# Side-chain swaps in a minibinder against a Sphingobacterium SH3 domain-containing protein

The target was an SH3 domain-containing protein from Sphingobacterium, possibly just one domain of it.

Target sequence: MTLIDKYKTLLNAAEDLIIEDLQFMERNRVLIIRGVAPNAEAKNKLWDIYSQIDPNFISGEVLLDIDVLPAVKGCKARLFMEDPVLLVHKGPGVELPTIGKIKKGEIVTVVSRANVYWWLVRTDNIEGYCYAENIEQV

Starting binder: SSLPERMASVKRESAEALALVEEAKRDDEFRERIMRRLEELMDRISELVIVADKPSSYPLMSVKTKLKISYIDLLEIAEAKANQ

Predicted starting complex, target first:
């Protein structure tokens, strides 16, 4: 039985919980699972499932390397990168049309998020999607 | 020391040891010291996982598995050099 077969329930759960950028590989007899969870609850559910397959982690065969980005609604945020502007898109994707820009120092309201990478933000003049990694809560 | 303090200490010490792994690949005596350190840290984590509540054990297991991967990387280098 391969590690992928043994941990199939865990891998299926990662897909069902919409873990972004989900990747897995085997190295040094460890199944490495990487991705980004929408919240801490999703990450903990994956850990619970892992612990059910390997009680007390006796085998210790999985590196469950799941990041969690903060879920932030209604907060104020600003540009967090060196570039002087942040592009605002019509939808949650780099290939979707740019509808405006947010300048460095400008404060926006985080309205919601489409996923862990794209947040809907609002100013007095524009509402659209920005890459969440490029903004920080103030 | 308390359980939260022991968990915090082993996480910090593990991060410090992991930061030395690339250098340990290039120096046989240093590699042997780092490998022993990684084993010690993995043993300490195993003890803590048994007594921690389940959610607290998850970050500990993440660290232990990273230590295991690095230990095996160094072991393969040591075995390759022993066979020269």
């Amino acid at each position: 039985m391969t590690l992928i077969d043994k941990y199939k329930t865990l891998l299926n759960a990662a897909e069902d919980l919409i873990i972004e950028d989900l990747q897995f590989m085997e190295r040094n007899r460890v199944l490495i699972i990487r991705g980004v969870a929408p919240n801490a609850e999703a990450k903990n559910k994956l850990w619970d499932i892992y612990s059910q397959i390997d009680p007390n982690f006796i085998s210790g065969e999985v590196l469950l390397d799941i990041d969690v980005l903060p879920a932030v609604k209604g907060c104020k945020a600003r540009l967090f990168m060196e570039d002087p502007v942040l592009l605002v898109h019509k939808g949650p994707g780099v290939e979707l049309p740019t509808i405006g820009k947010i300048k460095k120092g400008e404060i926006v309201t985080v309205v919601s998020r489409a996923n862990v990478y794209w947040w809907l933000v609002r100013t007095d003049n524009i509402e659209g999607y920005c890459y969440a990694e490029n903004i920080e809560q103030v | 020391s308390s359980l939260p303090e022991r968990m915090a200490s082993v996480k910090r010490e593990s991060a410090e040891a992991l930061a030395l792994v690339e250098e340990a690949k290039r120096d046989d005596e240093f590699r042997e010291r780092i490998m022993r350190r990684l084993e010690e840290l993995m043993d300490r984590i195993s003890e803590l996982v048994i007594v921690a509540d389940k959610p607290s054990s998850y970050p500990l297991m993440s660290v232990k598995t990273k230590l295991k991967i690095s230990y095996i990387d160094l072991l393969e280098i040591a075995e390759a050099k022993a066979n020269q």

All structures and effects described here were predicted by computation, and none was measured.

## 1. Y58M

Y58, on the binder's third helix, lay against the target's W47, D48 and F57 and hydrogen-bonded to D48. With methionine there, predicted affinity was far lower, and the variant could not be placed reliably on the target. Methionine has neither a flat ring nor a hydroxyl, so the swap probably removed an anchor.

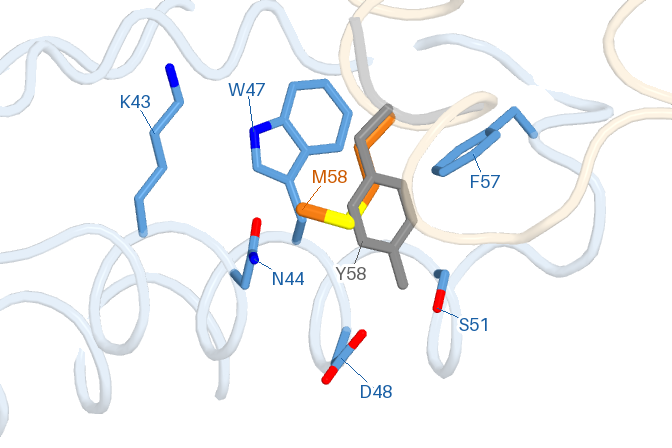
Y58M laid onto the earlier design's pose near target W47, D48 and F57, with the old side chain gray, the new one orange and target residues blue. Only one of the repeated predictions is pictured each time, with dashes for its possible hydrogen bonds; only those that persist from model to model count as bonds in the text.

## 2. I72F

Farther along the same helix, I72 touched the target's loop residue N28. The predicted effect of phenylalanine was neutral, so the starting design remained the running best. The ring kept the N28 contact, while binder K68 gained a hydrogen bond to the target backbone and Y58 lost its packing with D48. Extra bulk seemed tolerated but unrewarded.

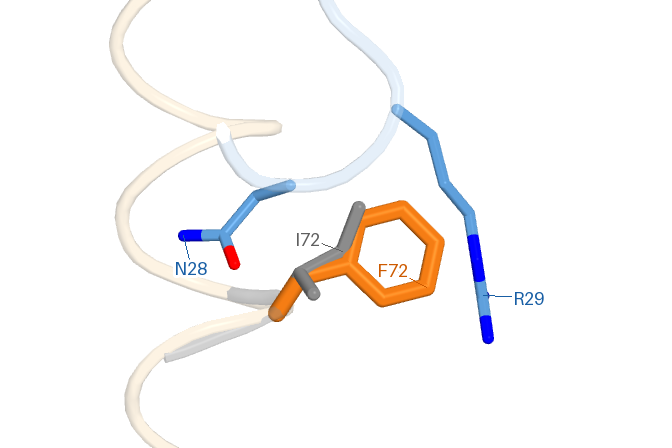
I72F beside target N28 and R29, with the old binder laid onto the new pose.

## 3. T65V

Binder T65 rested on the target's V30 and L63 and hydrogen-bonded to the backbone of its V62. Valine left predicted affinity about where it was and was not kept. It touched all three residues without the hydrogen bond, and binder I69 lost contact with L63. Nonpolar packing may have compensated for the missing hydroxyl.

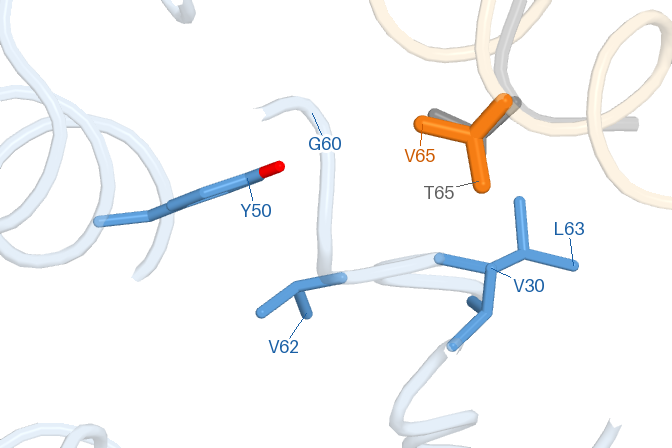
T65V among target V30, V62 and L63.

## 4. D73E

The binder's D73 formed a salt bridge with target R27 and a hydrogen bond with N28. Lengthening it to glutamate was computed to make no real difference, and aspartate stayed. The salt bridge survived and the hydrogen bond did not, suggesting that the charge mattered more than the exact reach.

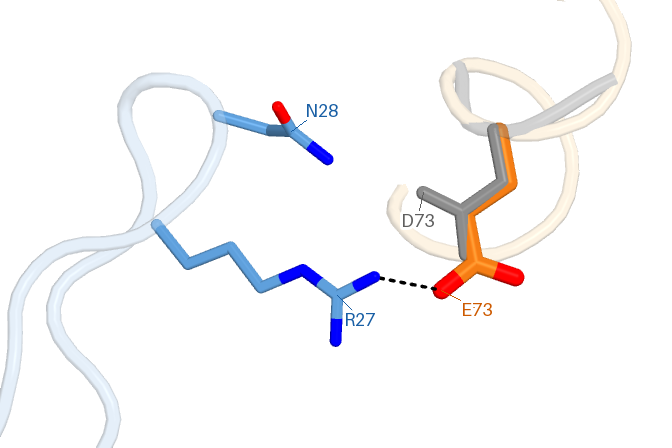
D73E with target R27 and N28.

## 5. Y58N

This swap put asparagine in place of the binder tyrosine that met target W47, D48 and F57. The variant was expected to be a weaker binder. Asparagine reached only W47, and binder I69 came away from L63. A small amide apparently could not cover the surface that the ring had.

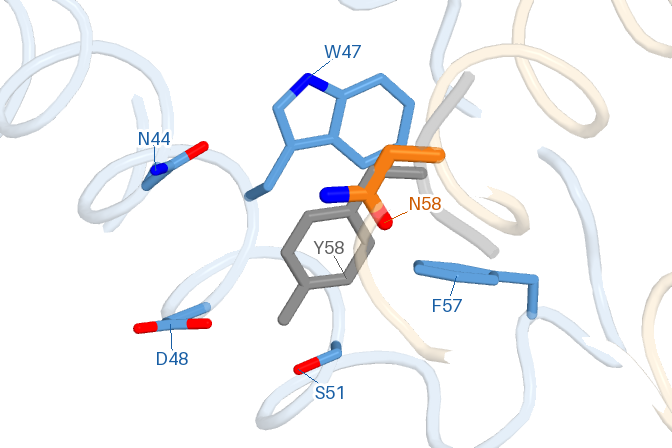
Y58N facing target W47, D48 and F57.

## 6. L38M

L38, on the binder's second helix, had no consistent contact with the target. Methionine was computed to be favorable, and this variant became the running best. M38 made no steady contact either, and binder T65 lost its hydrogen bond to the target backbone. The contacts did not explain the gain, though altered packing within the binder is one possibility.

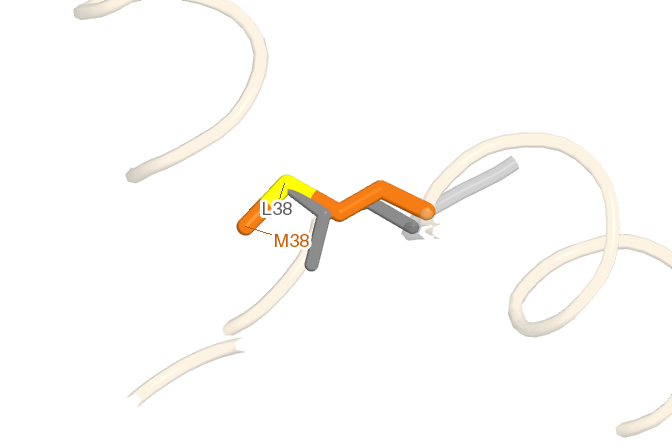
L38M, with no target residue close enough to draw.

## 7. Y58I

In the running best, Y58 still touched target W47 and F57 and hydrogen-bonded to D48. The predicted effect of isoleucine was strongly negative, and no trustworthy binding arrangement emerged. Taken with methionine and asparagine, this suggested that neither hydrophobicity nor polarity alone could replace tyrosine's combination of ring and hydroxyl.

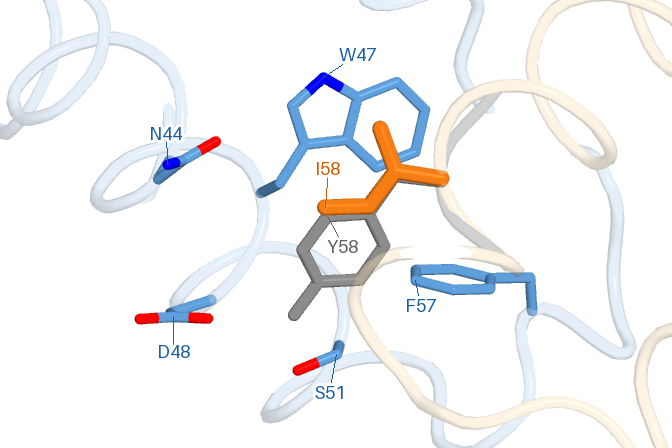
Y58I near target W47, D48 and F57.

## 8. S62E

Binder S62 sat against the target's W47. With glutamate, predicted affinity was essentially unchanged, and the swap was not carried forward. E62 still touched W47, but its carboxylate lay near the target's D65. Repulsion between the two acids may have canceled any benefit of the longer side chain.

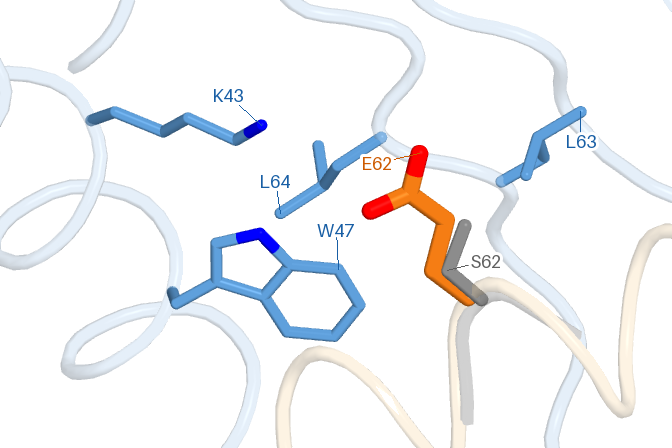
S62E near target K43, W47, L63 and L64.

## 9. P59K

P59, next to Y58 on the binder's third helix, made no lasting target contact. The lysine variant was expected to be a stronger binder, and it became the running best, now L38M/P59K.

K59 also stayed clear of the target, but the binder settled into a different position. Y58 gained a hydrogen bond to target S51, and binder T65 left V30 for the target's L64 and D65. Binder K66 lost contact with L63, as did K68 with V30. Proline constrains the backbone and lacks an amide hydrogen, so its removal may have let the helix seat differently.

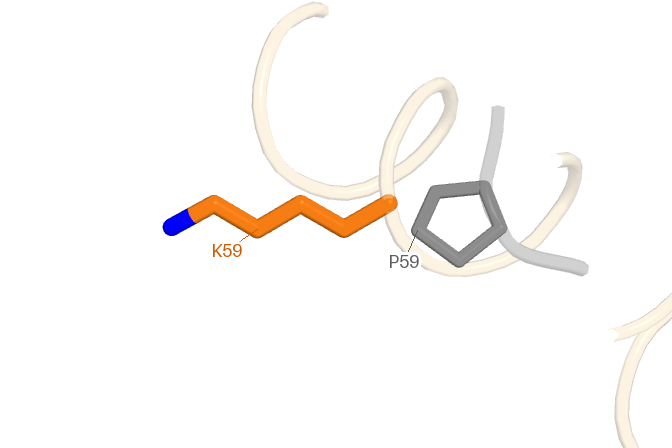
P59K, with no target residue near enough to be shown.

## 10. I69W

Binder I69 now nestled among I32, R34, L63 and D65 on the target's strands. Tryptophan was computed to be highly unfavorable. It kept I32 and R34 and hydrogen-bonded to D65, but lost L63, and the binder moved. New contacts formed elsewhere, while binder I72 left N28 and D73 lost its salt bridge to R27. The indole was probably too large for this spot and levered that part of the helix away.

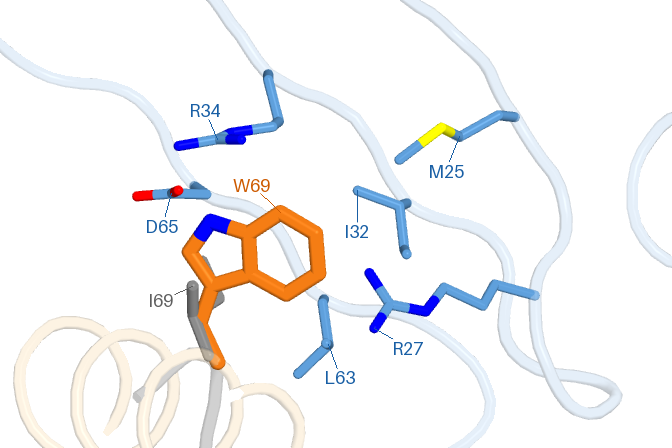
I69W near target I32, R34, L63 and D65, with the old binder laid onto the new pose.

## 11. K64Y

K64, on the binder's third helix, did not engage the target consistently. Tyrosine had no appreciable predicted effect, and the running best stood. The ring only grazed target L63, presumably burying too little surface to matter.

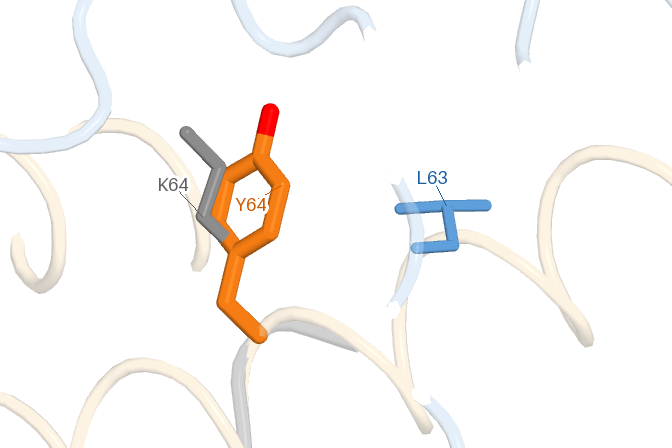
K64Y near target L63, with the old binder laid onto the new pose.

## 12. E76Q

The binder's E76 formed a salt bridge with target R27. Predicted affinity was much lower with glutamine, which lost that bridge and merely brushed N28. The binder slid, returning T65 to target V30, away from L64 and D65, and breaking the salt bridge between binder K66 and target D65. Since glutamine is nearly the same shape as glutamate, the charge was probably what held this arrangement.

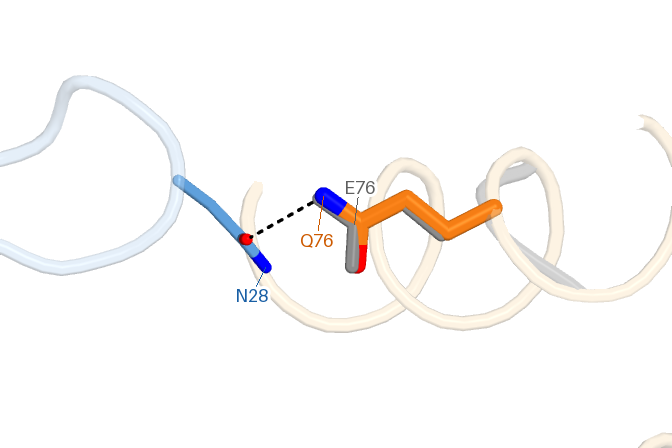
E76Q near target N28, with the old binder laid onto the new pose.

## 13. L75F

Binder L75 made only glancing contact with target N28. The phenylalanine variant was expected to be neither stronger nor weaker and was set aside. F75 found no regular partner on the target, as would fit a position at the rim of the interface.

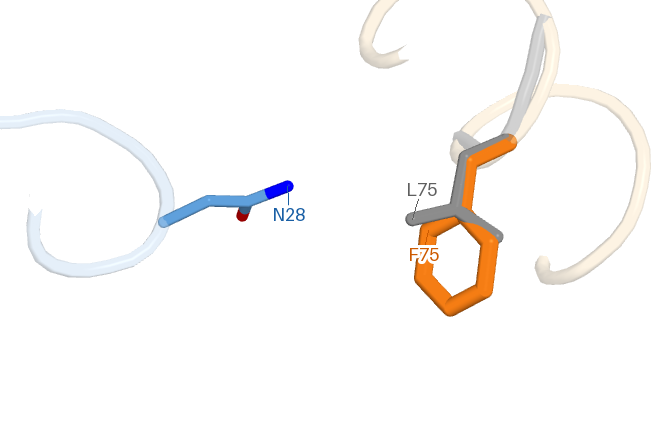
L75F near target N28, with the old binder laid onto the new pose.

## 14. I72T

In the running best, I72 leaned on both R27 and N28 of the target. Threonine had a large negative predicted effect. It retained only N28, and the binder moved much as it had with E76Q, with T65 going back to target V30. Y58 also lost its hydrogen bond to S51. A smaller, more polar side chain likely gave too little support here, whereas the bulky phenylalanine had been tolerated earlier.

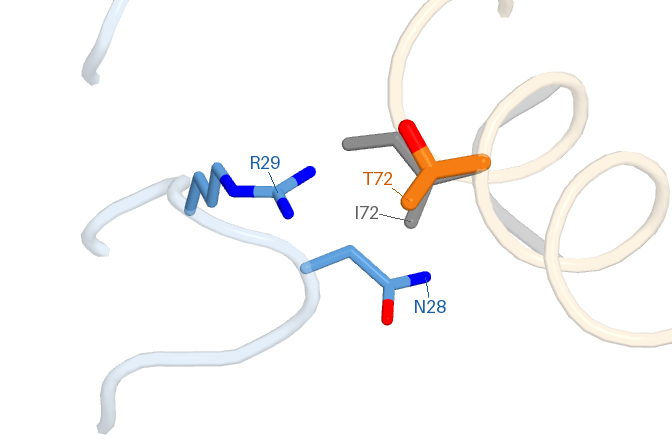
I72T beside target N28 and R29, with the old binder laid onto the new pose.

## 15. S62E

In the L38M/P59K background, binder S62 only skimmed the target's K43 and W47. This time glutamate was computed to be favorable, and it joined the running best. E62 lay against W47 and formed a salt bridge with K43. Binder V49 also picked up target N56, although K66 lost a salt bridge to target D67.

In variant 8, the same carboxylate had sat near an acid. The repositioning that came with P59K probably gave it a positive partner instead.

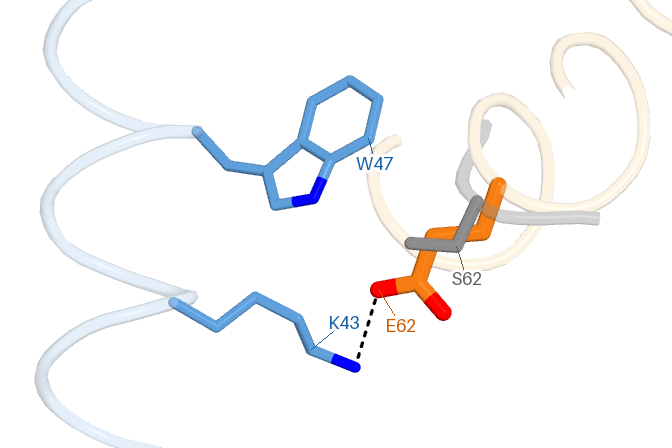
S62E with target K43 and W47.

## 16. E62R

This swap reversed the charge of binder E62, which paired with target K43 and touched W47. The variant was expected to be a far weaker binder. Arginine kept W47 but formed its salt bridge with the target's D65, and the binder shifted. T65 regained target V30, while Y58 lost its packing with D48 and its hydrogen bond to S51, and V49 left N56. The new ion pair seemed to come at the cost of the better overall fit.

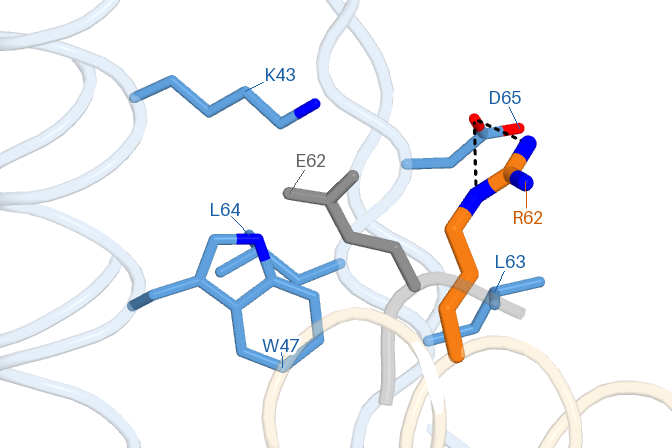
E62R among target K43, W47, L63 and D65.

## 17. I72V

Binder I72, in contact with target N28, was shortened by one carbon to valine. Predicted affinity was lower, and isoleucine was retained. V72 touched both R27 and N28, so lost contacts did not account for the drop. Across phenylalanine, threonine and valine, the simplest reading was that this position needed at least isoleucine's nonpolar bulk.

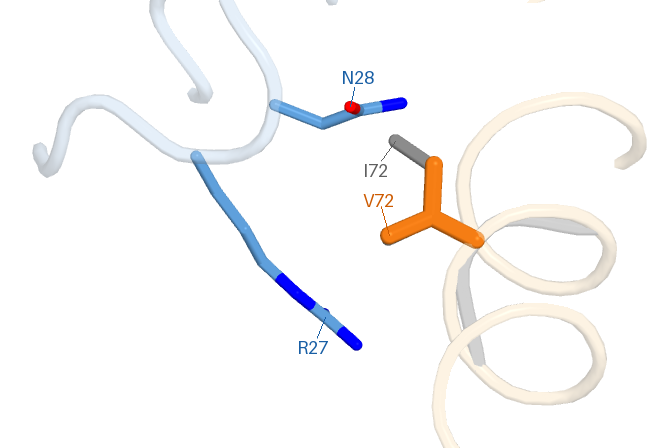
I72V beside target R27 and N28, with the old binder laid onto the new pose.

## The resulting design

The best design overall carried L38M/P59K/S62E. Its interface was modelled with confidence, and its predicted affinity was far higher than that of the starting binder.

Final binder: SSLPERMASVKRESAEALALVEEAKRDDEFRERIMRRMEELMDRISELVIVADKPSSYKLMEVKTKLKISYIDLLEIAEAKANQ

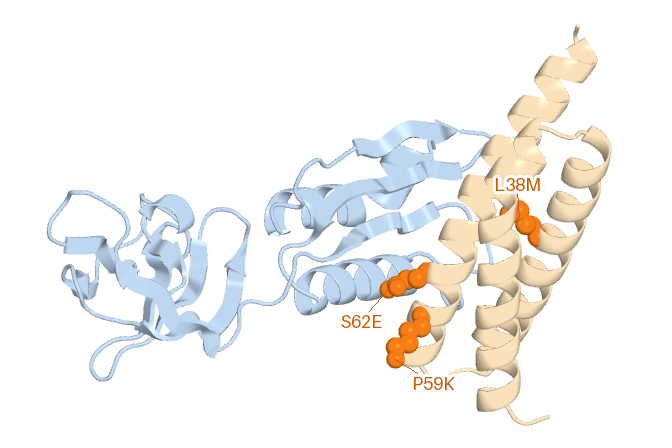
The whole final complex, with the target pale blue, the binder pale orange and side chains that differ from the start as orange spheres.

## What this target wants

The predictions favored a binder helix held at two well-separated sites. At the target's helix, they called for tyrosine at binder position 58, with its ring against W47 and F57 and hydrogen bonds to D48 and S51. Binder M61 shared that aromatic patch, and glutamate at 62 helped once it could pair with target K43. At the other site, binder acids at 73 and 76 met target R27, with either acid accepted at 73. Position 72 preferred a sizeable nonpolar side chain beside target N28.

Between these sites, binder T65, K68 and I69 covered target L63, and binder K66 paired with target D65. Added rings at binder positions 64 and 75 brought no predicted gain, while M38 and K59 helped without steady target contact.

The predictions argued against replacing the binder's Y58 with an aliphatic or small polar residue, putting arginine at 62, crowding 69 with tryptophan, shrinking 72 or neutralizing 76. Several of these swaps made new contacts while displacing the binder, so the favored side chains were those that suited the fit of the whole helix.